# Substitutions in a minibinder against an antitoxin domain protein

The target is the antitoxin Xre/MbcA/ParS-like toxin-binding domain-containing protein from Alteromonadaceae.

Target sequence: MTNEIDTSTALKLGINILNKWKCTNTQIATILGFCDDTFQNFYGDAKCPTLTTEQLERLSYIVNIHAALNTRFSNSENVYGFMSMENRNEFFNGRTPLSVIYEESSSIHSLRAVCRRIEGMSDR

Starting binder: MDLERLERLAERLAARAASEDPDSFDDDDVDDDDAEFLYRVFSESPLGSGSAEMEAYWRIEDALSDGPYARIMRRGRRLREARR

Backbone model:
């Protein structure tokens, strides 16, 4: 419970990133591991839900993906749009990074794999 | 955007990566004009979803691996900033 303030900030950041990736509320809930649309109360509410360890891990992957893209592109259209660009790289195999995250039933394994692939691209 | 230039670079870099250790990649393998060009196209310019430019991006990124790609993009960035 000592991290409740950090959790609220991280959750708002993750939801904002997903919105800028043009995810629907249903996609956001699926990706972050929420059962329904109750996460919408976090946009402006002071009350932050208690997140499971898995939900926190999923959130960290979203934030880390964004951070990696932000180091690679100076154009914000590329930073946020990359997740919706079809990719013929062997890992993505013609899919968009977002579709790999979502279409794999939002498996934490798929989210982690996309995060690691994109982090492997980053420079500092 | 010079798609033909991108595709030739991707082919050249892929051929070189197949025959050499990516960590031994020499700065001379990508000259300053090409480094500046790659930074302009891949970082500064909007990439289109499903475009040939995006496909070339992935081919070049795969061919160079993380270290050489990052070094080339940093060099290209410096050259672009010097022009501002």
């Amino acid at each position: 419970m000592t991290n409740e303030i950090d959790t609220s900030t991280a959750l708002k950041l993750g939801i904002n990133i997903l919105n800028k990736w043009k995810c629907t509320n249903t996609q956001i809930a699926t990706i972050l591991g929420f059962c329904d649309d109750t996460f919408q109360n976090f946009y402006g509410d002071a009350k932050c839900p208690t997140l499971t360890t898995e939900q926190l891990e999923r959130l960290s992957y979203i934030v880390n993906i964004h951070a990696a893209l932000n180091t690679r592109f100076s154009n914000s259209e590329n930073v946020y749009g990359f997740m919706s660009m079809e990719n013929r790289n062997e890992f993505f195999n013609g899919r968009t990074p977002l579709s790999v995250i979502y279409e794999e039933s939002s498996s934490i394994h798929s989210l982690r794999a996309v995060c690691r692939r994109i982090e492997g691209m980053s420079d500092r | 955007m010079d798609l033909e230039r991108l595709e030739r670079l991707a082919e050249r870099l892929a051929a070189r990566a197949a025959s050499e250790d990516p960590d031994s990649f020499d700065d001379d393998d990508v000259d300053d004009d090409d480094a500046e060009f790659l930074y302009r196209v891949f970082s500064e310019s909007p990439l289109g979803s499903g475009s040939a430019e995006m496909e070339a991006y992935w081919r070049i990124e795969d061919a160079l691996s993380d270290g050489p790609y990052a070094r080339i993009m940093r060099r290209g960035r410096r050259l672009r900033e010097a022009r501002r």

Every structure and binding effect here is computed rather than measured.

Round 1. If you make F42→N in the starting binder, predicted binding goes down. The substitution trades an aromatic ring in helix 2 for a small polar amide. Neither version can be placed reliably on the target, so no contact explains the drop. The starting design remains the incumbent, the best so far and the base for the next substitution.

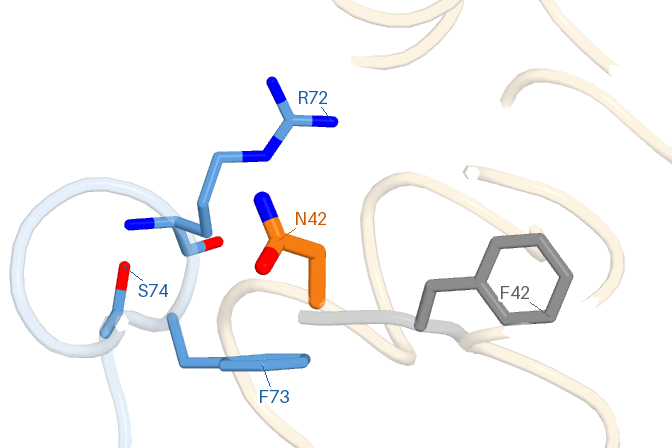
F42→N near target R72, F73 and S74, with the old side chain in gray, the new one in orange and target residues in blue. In every panel, a dashed line is a polar contact in that particular model; the text follows the consensus of the predictions, so the two can differ.

Round 2. On this prediction, S43→F would make binding weaker. A small hydroxyl side chain in the binder's helix 2 gives way to a bulky ring. The binding mode is uncertain both before and after, which leaves the cause open. S43 stays.

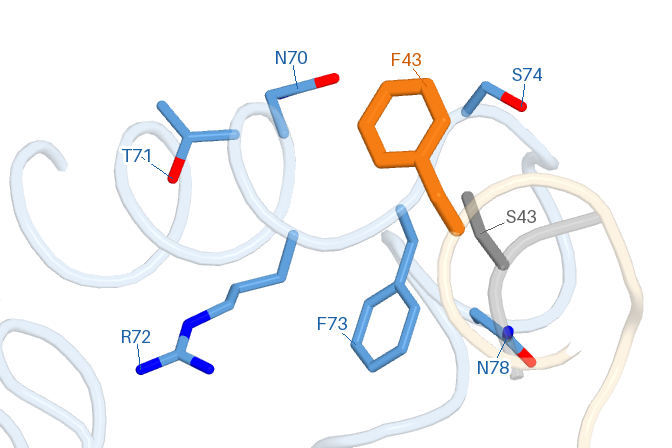
S43→F beside target R72, F73, S74 and N78.

Round 3. Binding-wise, the variant with S45→M and W58→F is predicted to be impaired. It puts a longer, greasier side chain in a binder loop and a smaller aromatic in helix 3. There is still no dependable interface to inspect, and neither substitution can be blamed alone. Both are dropped.

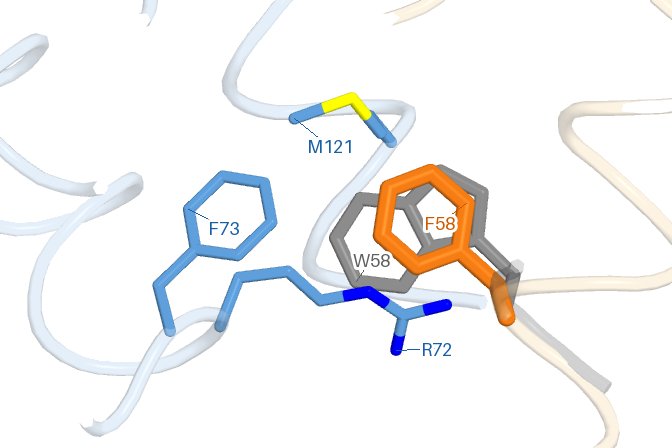
W58→F with the two binders superimposed, near target R72, F73 and M121.

Round 4. For E44→A with Y69→I, the computed call is weakened binding relative to the incumbent. The binder gives up a negative charge in helix 2 and an aromatic ring in helix 4. With its position on the target unresolved, we cannot tell which loss matters, and neither substitution is kept.

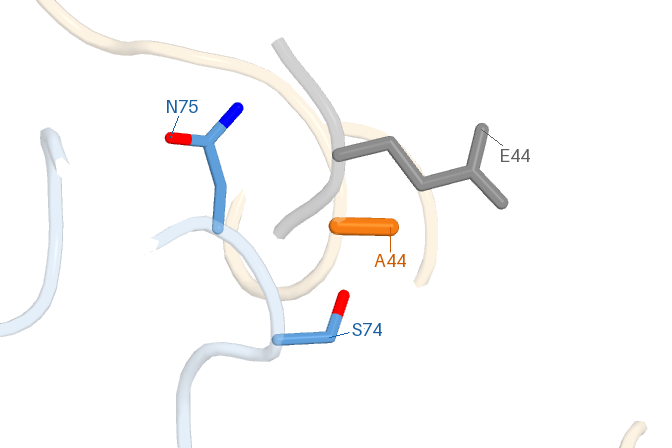
E44→A next to target S74 and N75.

Round 5. Predicted binding strength for the F42→L variant is higher than for the incumbent. The binder now settles into a definite position, although L42 itself only grazes target F73 and N78. Such light contact hardly explains the gain. Perhaps leucine lets helix 2 seat itself by being less bulky than phenylalanine while staying hydrophobic, unlike asparagine. This variant becomes the incumbent.

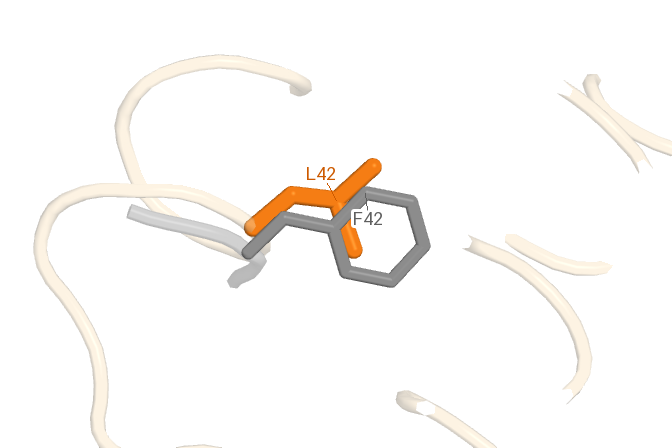
F42→L, with no target residue close enough to be drawn.

Round 6. Make L47→R and W58→I together, and predicted binding falls sharply. In the incumbent, loop residue L47 rests against target F73, N78 and M85. Binder W58 nestles among target F82, N89, F92, R117 and M121 and hydrogen-bonds to N87. The variant has no reliable placement. A charge on a largely greasy patch could be responsible, as could losing the broad indole ring and its hydrogen-bond donor. Both substitutions are discarded.

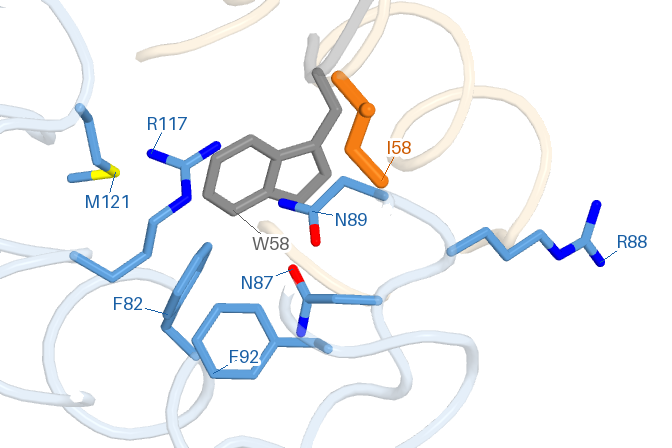
W58→I with the two binders superimposed, among target F82, N87, F92 and R117.

Round 7. As modelled, E44→Q would make binding little different. This helix 2 residue hydrogen-bonds to target N75 through its backbone, which glutamine does just as glutamate did, so the charge probably matters little. Other contacts shuffle without a net benefit: binder Y57 meets target F82, for example, while binder S49 leaves target M85 and E86. The incumbent keeps E44.

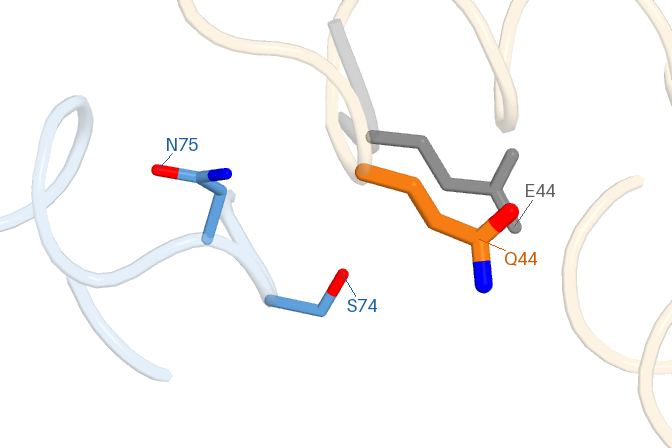
E44→Q alongside target S74 and N75.

Round 8. In predicted binding, the D62→N variant is greatly improved. Binder D62, in helix 3, forms a salt bridge with target R117, whereas the neutral asparagine merely brushes target R88. That local exchange does not explain the gain, which may come from a shift in how the binder sits. The backbone of binder S43 now bonds to target N78, binder Y57 leans on target F82, and binder W58 bonds to the backbone of target E86, although binder S49 and G50 lose contacts. N62 is carried forward.

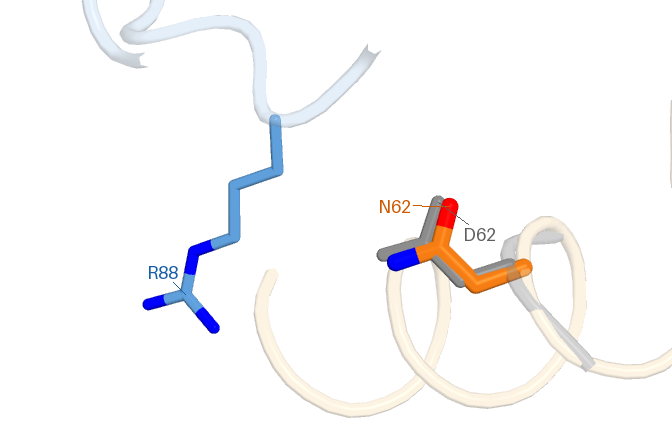
D62→N with the two binders superimposed, near target R88.

Round 9. For E55→K with D66→E, the prediction is much weaker binding than the incumbent's. Binder E55 in helix 3 and D66 in helix 4 form salt bridges with target R88 and R117 respectively, and both bridges disappear. Binder A70 and R74 also lose hold of target D123. Lysine plausibly repels the arginine, and the longer glutamate may misplace its charge, but their effects cannot be separated. Neither is kept.

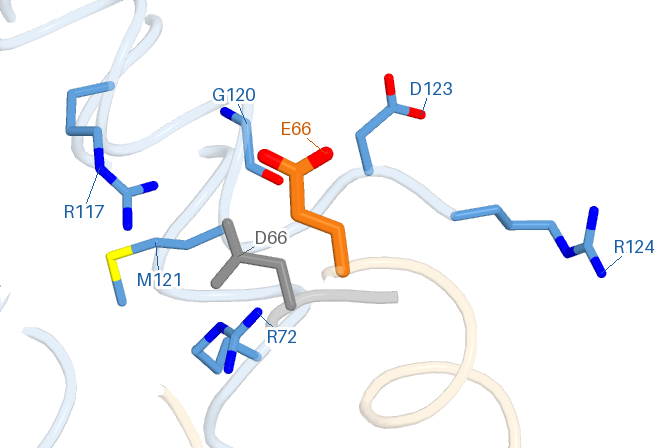
D66→E near target R72, R117, G120 and M121.

Round 10. Computed binding for the S45→A variant comes out lower than for the incumbent. This loop position makes a backbone hydrogen bond to target N78 with either side chain, so the contacts do not account for the loss. The serine hydroxyl might help shape the binder's loop. S45 stays.

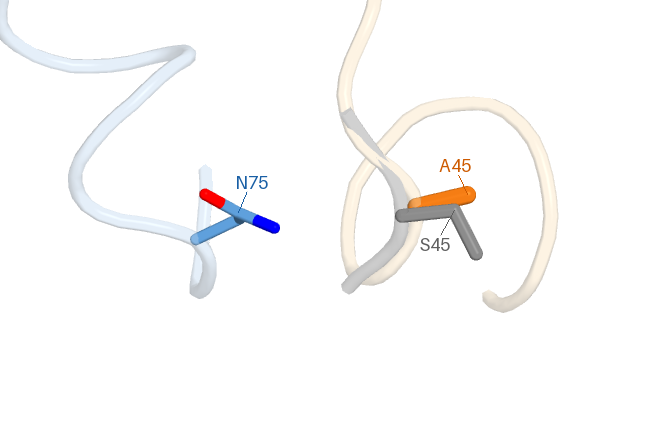
S45→A beside target N75.

Round 11. If you make L47→F and E61→F, predicted binding goes up. In the loop, binder L47 touches only target N78 in the incumbent, while F47 keeps that contact and its backbone hydrogen bond and also reaches target F73 and F82. In helix 3, position 61 exchanges a salt bridge with target R72 for packing against R72, E119 and G120. Nearby backbone bonds rearrange, with binder S43 now engaging target S74 and N75. The rings probably cover more of the target's surface, though neither earns the credit alone. Both join the incumbent.

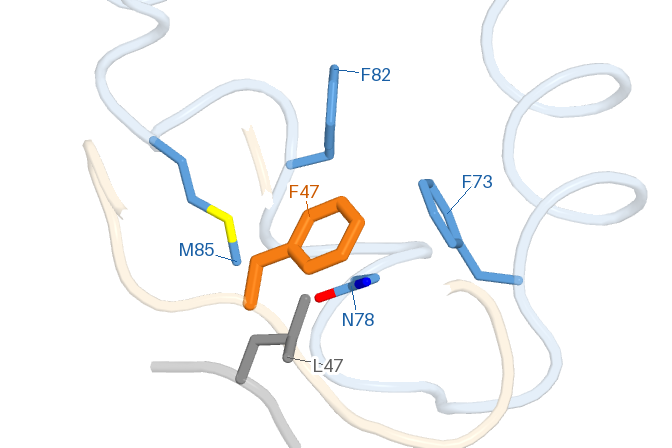
L47→F among target F73, N78, F82 and M85.

Round 12. On this prediction, L42→N would make binding far weaker. Binder L42 only skims target R72 and F73, yet with asparagine there the complex loses its defined arrangement. Asparagine also fares poorly in round 1. Being polar and a poorer helix former than leucine, it may unsettle helix 2 and the contacts around it. L42 is retained.

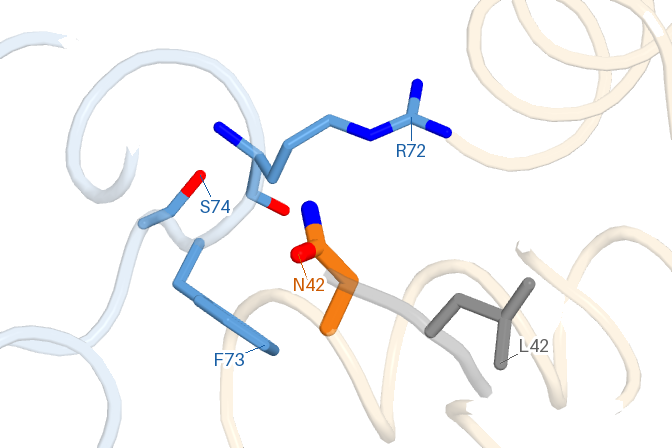
L42→N close to target R72, F73 and S74.

Round 13. Binding-wise, the variant with F47→L and S49→H is modelled as severely impaired. In the incumbent's loop, F47 lies against target F73, N78 and F82, while S49 touches target M85 and hydrogen-bonds to the backbone of E86. The variant no longer docks convincingly. Earlier incumbents tolerate leucine at 47, which casts suspicion on fitting histidine into a serine's space, but S49→H is not tested alone. The incumbent stands.

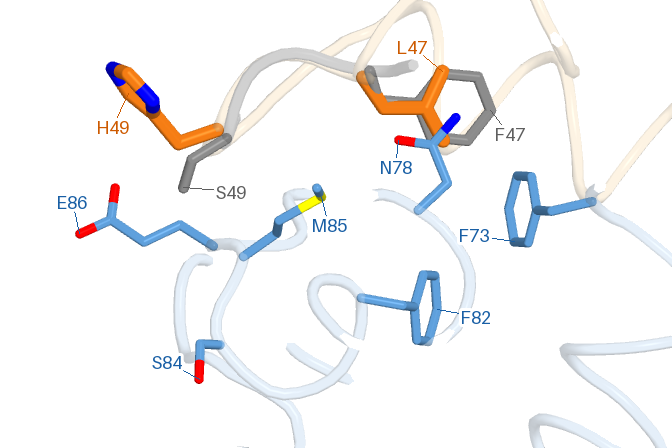
F47→L and S49→H with target F73, N78, F82, M85 and E86.

Round 14. For F47→N with W58→H, the computed verdict is greatly weakened binding. Both original binder rings contact target F82, with F47 also covering target F73 and W58 covering target F92. With smaller, more polar replacements, no clear binding mode remains. As in round 6, this suggests that the target's aromatic surface needs large hydrophobic partners, without showing which position matters more. Both rings stay.

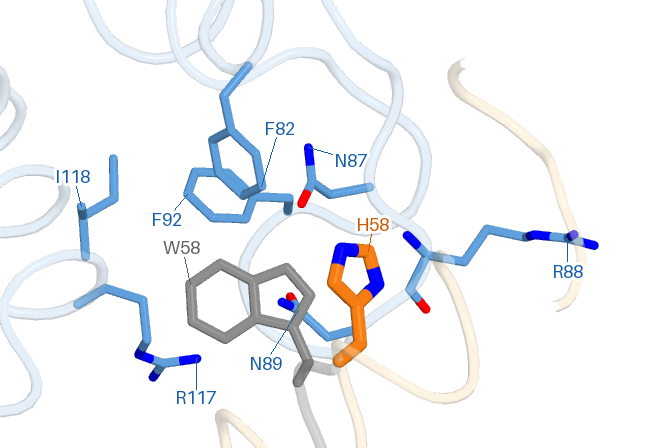
W58→H with the two binders superimposed, near target F82, N87, F92 and R117.

Round 15. Predicted binding strength with L42→M and G50→M is far lower than for the incumbent. Binder L42 has only glancing contacts, but loop residue G50 uses its backbone to hydrogen-bond to target E86 and R88. The variant's placement is uncertain. Glycine allows close approaches and backbone angles that methionine resists, so it is a plausible source of the trouble, although the change at 42 may contribute. Neither substitution survives.

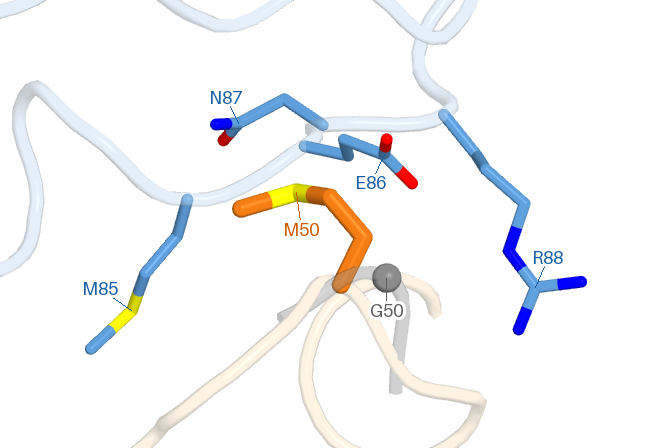
G50→M with the two binders superimposed, along target M85, E86, N87 and R88.

Round 16. Make M54→Q and N62→D, both in helix 3, and modelled binding rises. Binder M54 sits against target F82, M85 and N87. Glutamine keeps the N87 contact and adds a hydrogen bond to the backbone of target E86. Binder N62 has no lasting target contact by now, and aspartate restores the salt bridge to target R117. Since the opposite change helps greatly in round 8, either the preference at 62 depends on its surroundings or Q54 outweighs a cost there. The pair is carried forward.

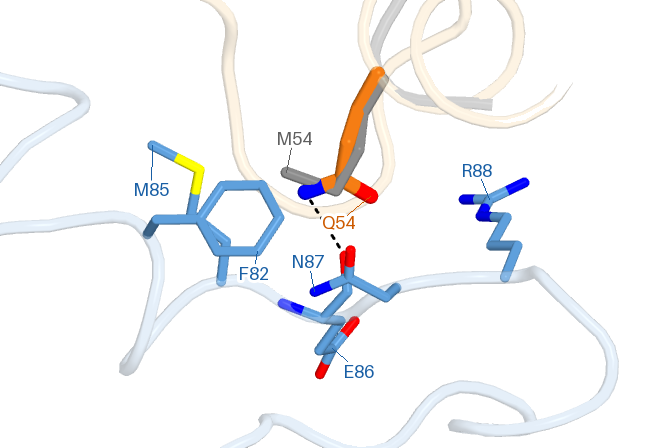
M54→Q beside target F82, M85, E86 and N87.

Round 17. As computed, S43→I would make binding much weaker. Binder S43 hydrogen-bonds through its hydroxyl to the backbone of target R72 and S74. Isoleucine keeps backbone bonds to target S74 and N75 and presses against R72 and F73, but it has no hydroxyl to offer. The bonds from binder Y39 to target S74 and binder S45 to target N75 also vanish. Added packing apparently cannot replace this polar network, so S43 stays.

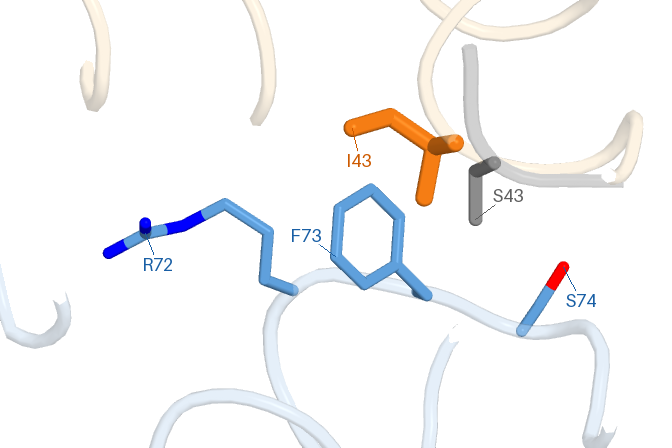
S43→I against target R72, F73 and S74.

The best design overall is the incumbent from round 16. It carries F42→L, L47→F, M54→Q and E61→F, with position 62 back at its original aspartate. It is predicted to bind far better than the starting binder, through a confidently modelled interface.

Final binder: MDLERLERLAERLAARAASEDPDSFDDDDVDDDDAEFLYRVLSESPFGSGSAEQEAYWRIFDALSDGPYARIMRRGRRLREARR

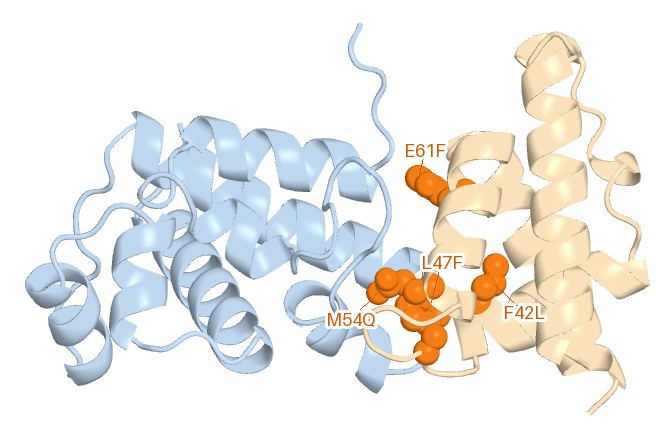
The final complex, with the target in pale blue, the binder in pale orange and side chains that differ from the start as orange spheres.

So what does this target want? The predictions favor large hydrophobic side chains over its F73, F82, M85 and F92, a surface covered by binder F47, Y57 and W58. Binder F61 and Y69 add packing against target R72. Positions 47, 58 and 61 change only in paired substitutions, so their individual worth is inferred from contacts.

Around those rings, the predictions favor small or polar residues that hydrogen-bond to the target. Binder S43 and S45 hold the target stretch from R72 to N75, while binder S49, G50 and Q54 meet the backbone of target E86. Leucine is the preferred residue among those tried at binder position 42, despite its light contact. Acidic binder residues E55, D62 and D66 finish facing target R88, R117 and R72 respectively, although the mixed results at 62 show that a salt bridge does not guarantee better predicted binding.

The predictions argue against asparagine at binder position 42, bulky hydrophobic residues at 43 and alanine at 45. They also disfavor making 47 polar while shrinking W58. On the less direct evidence of paired substitutions, avoid enlarging S49 or G50, or reversing the charge at 55 while lengthening D66.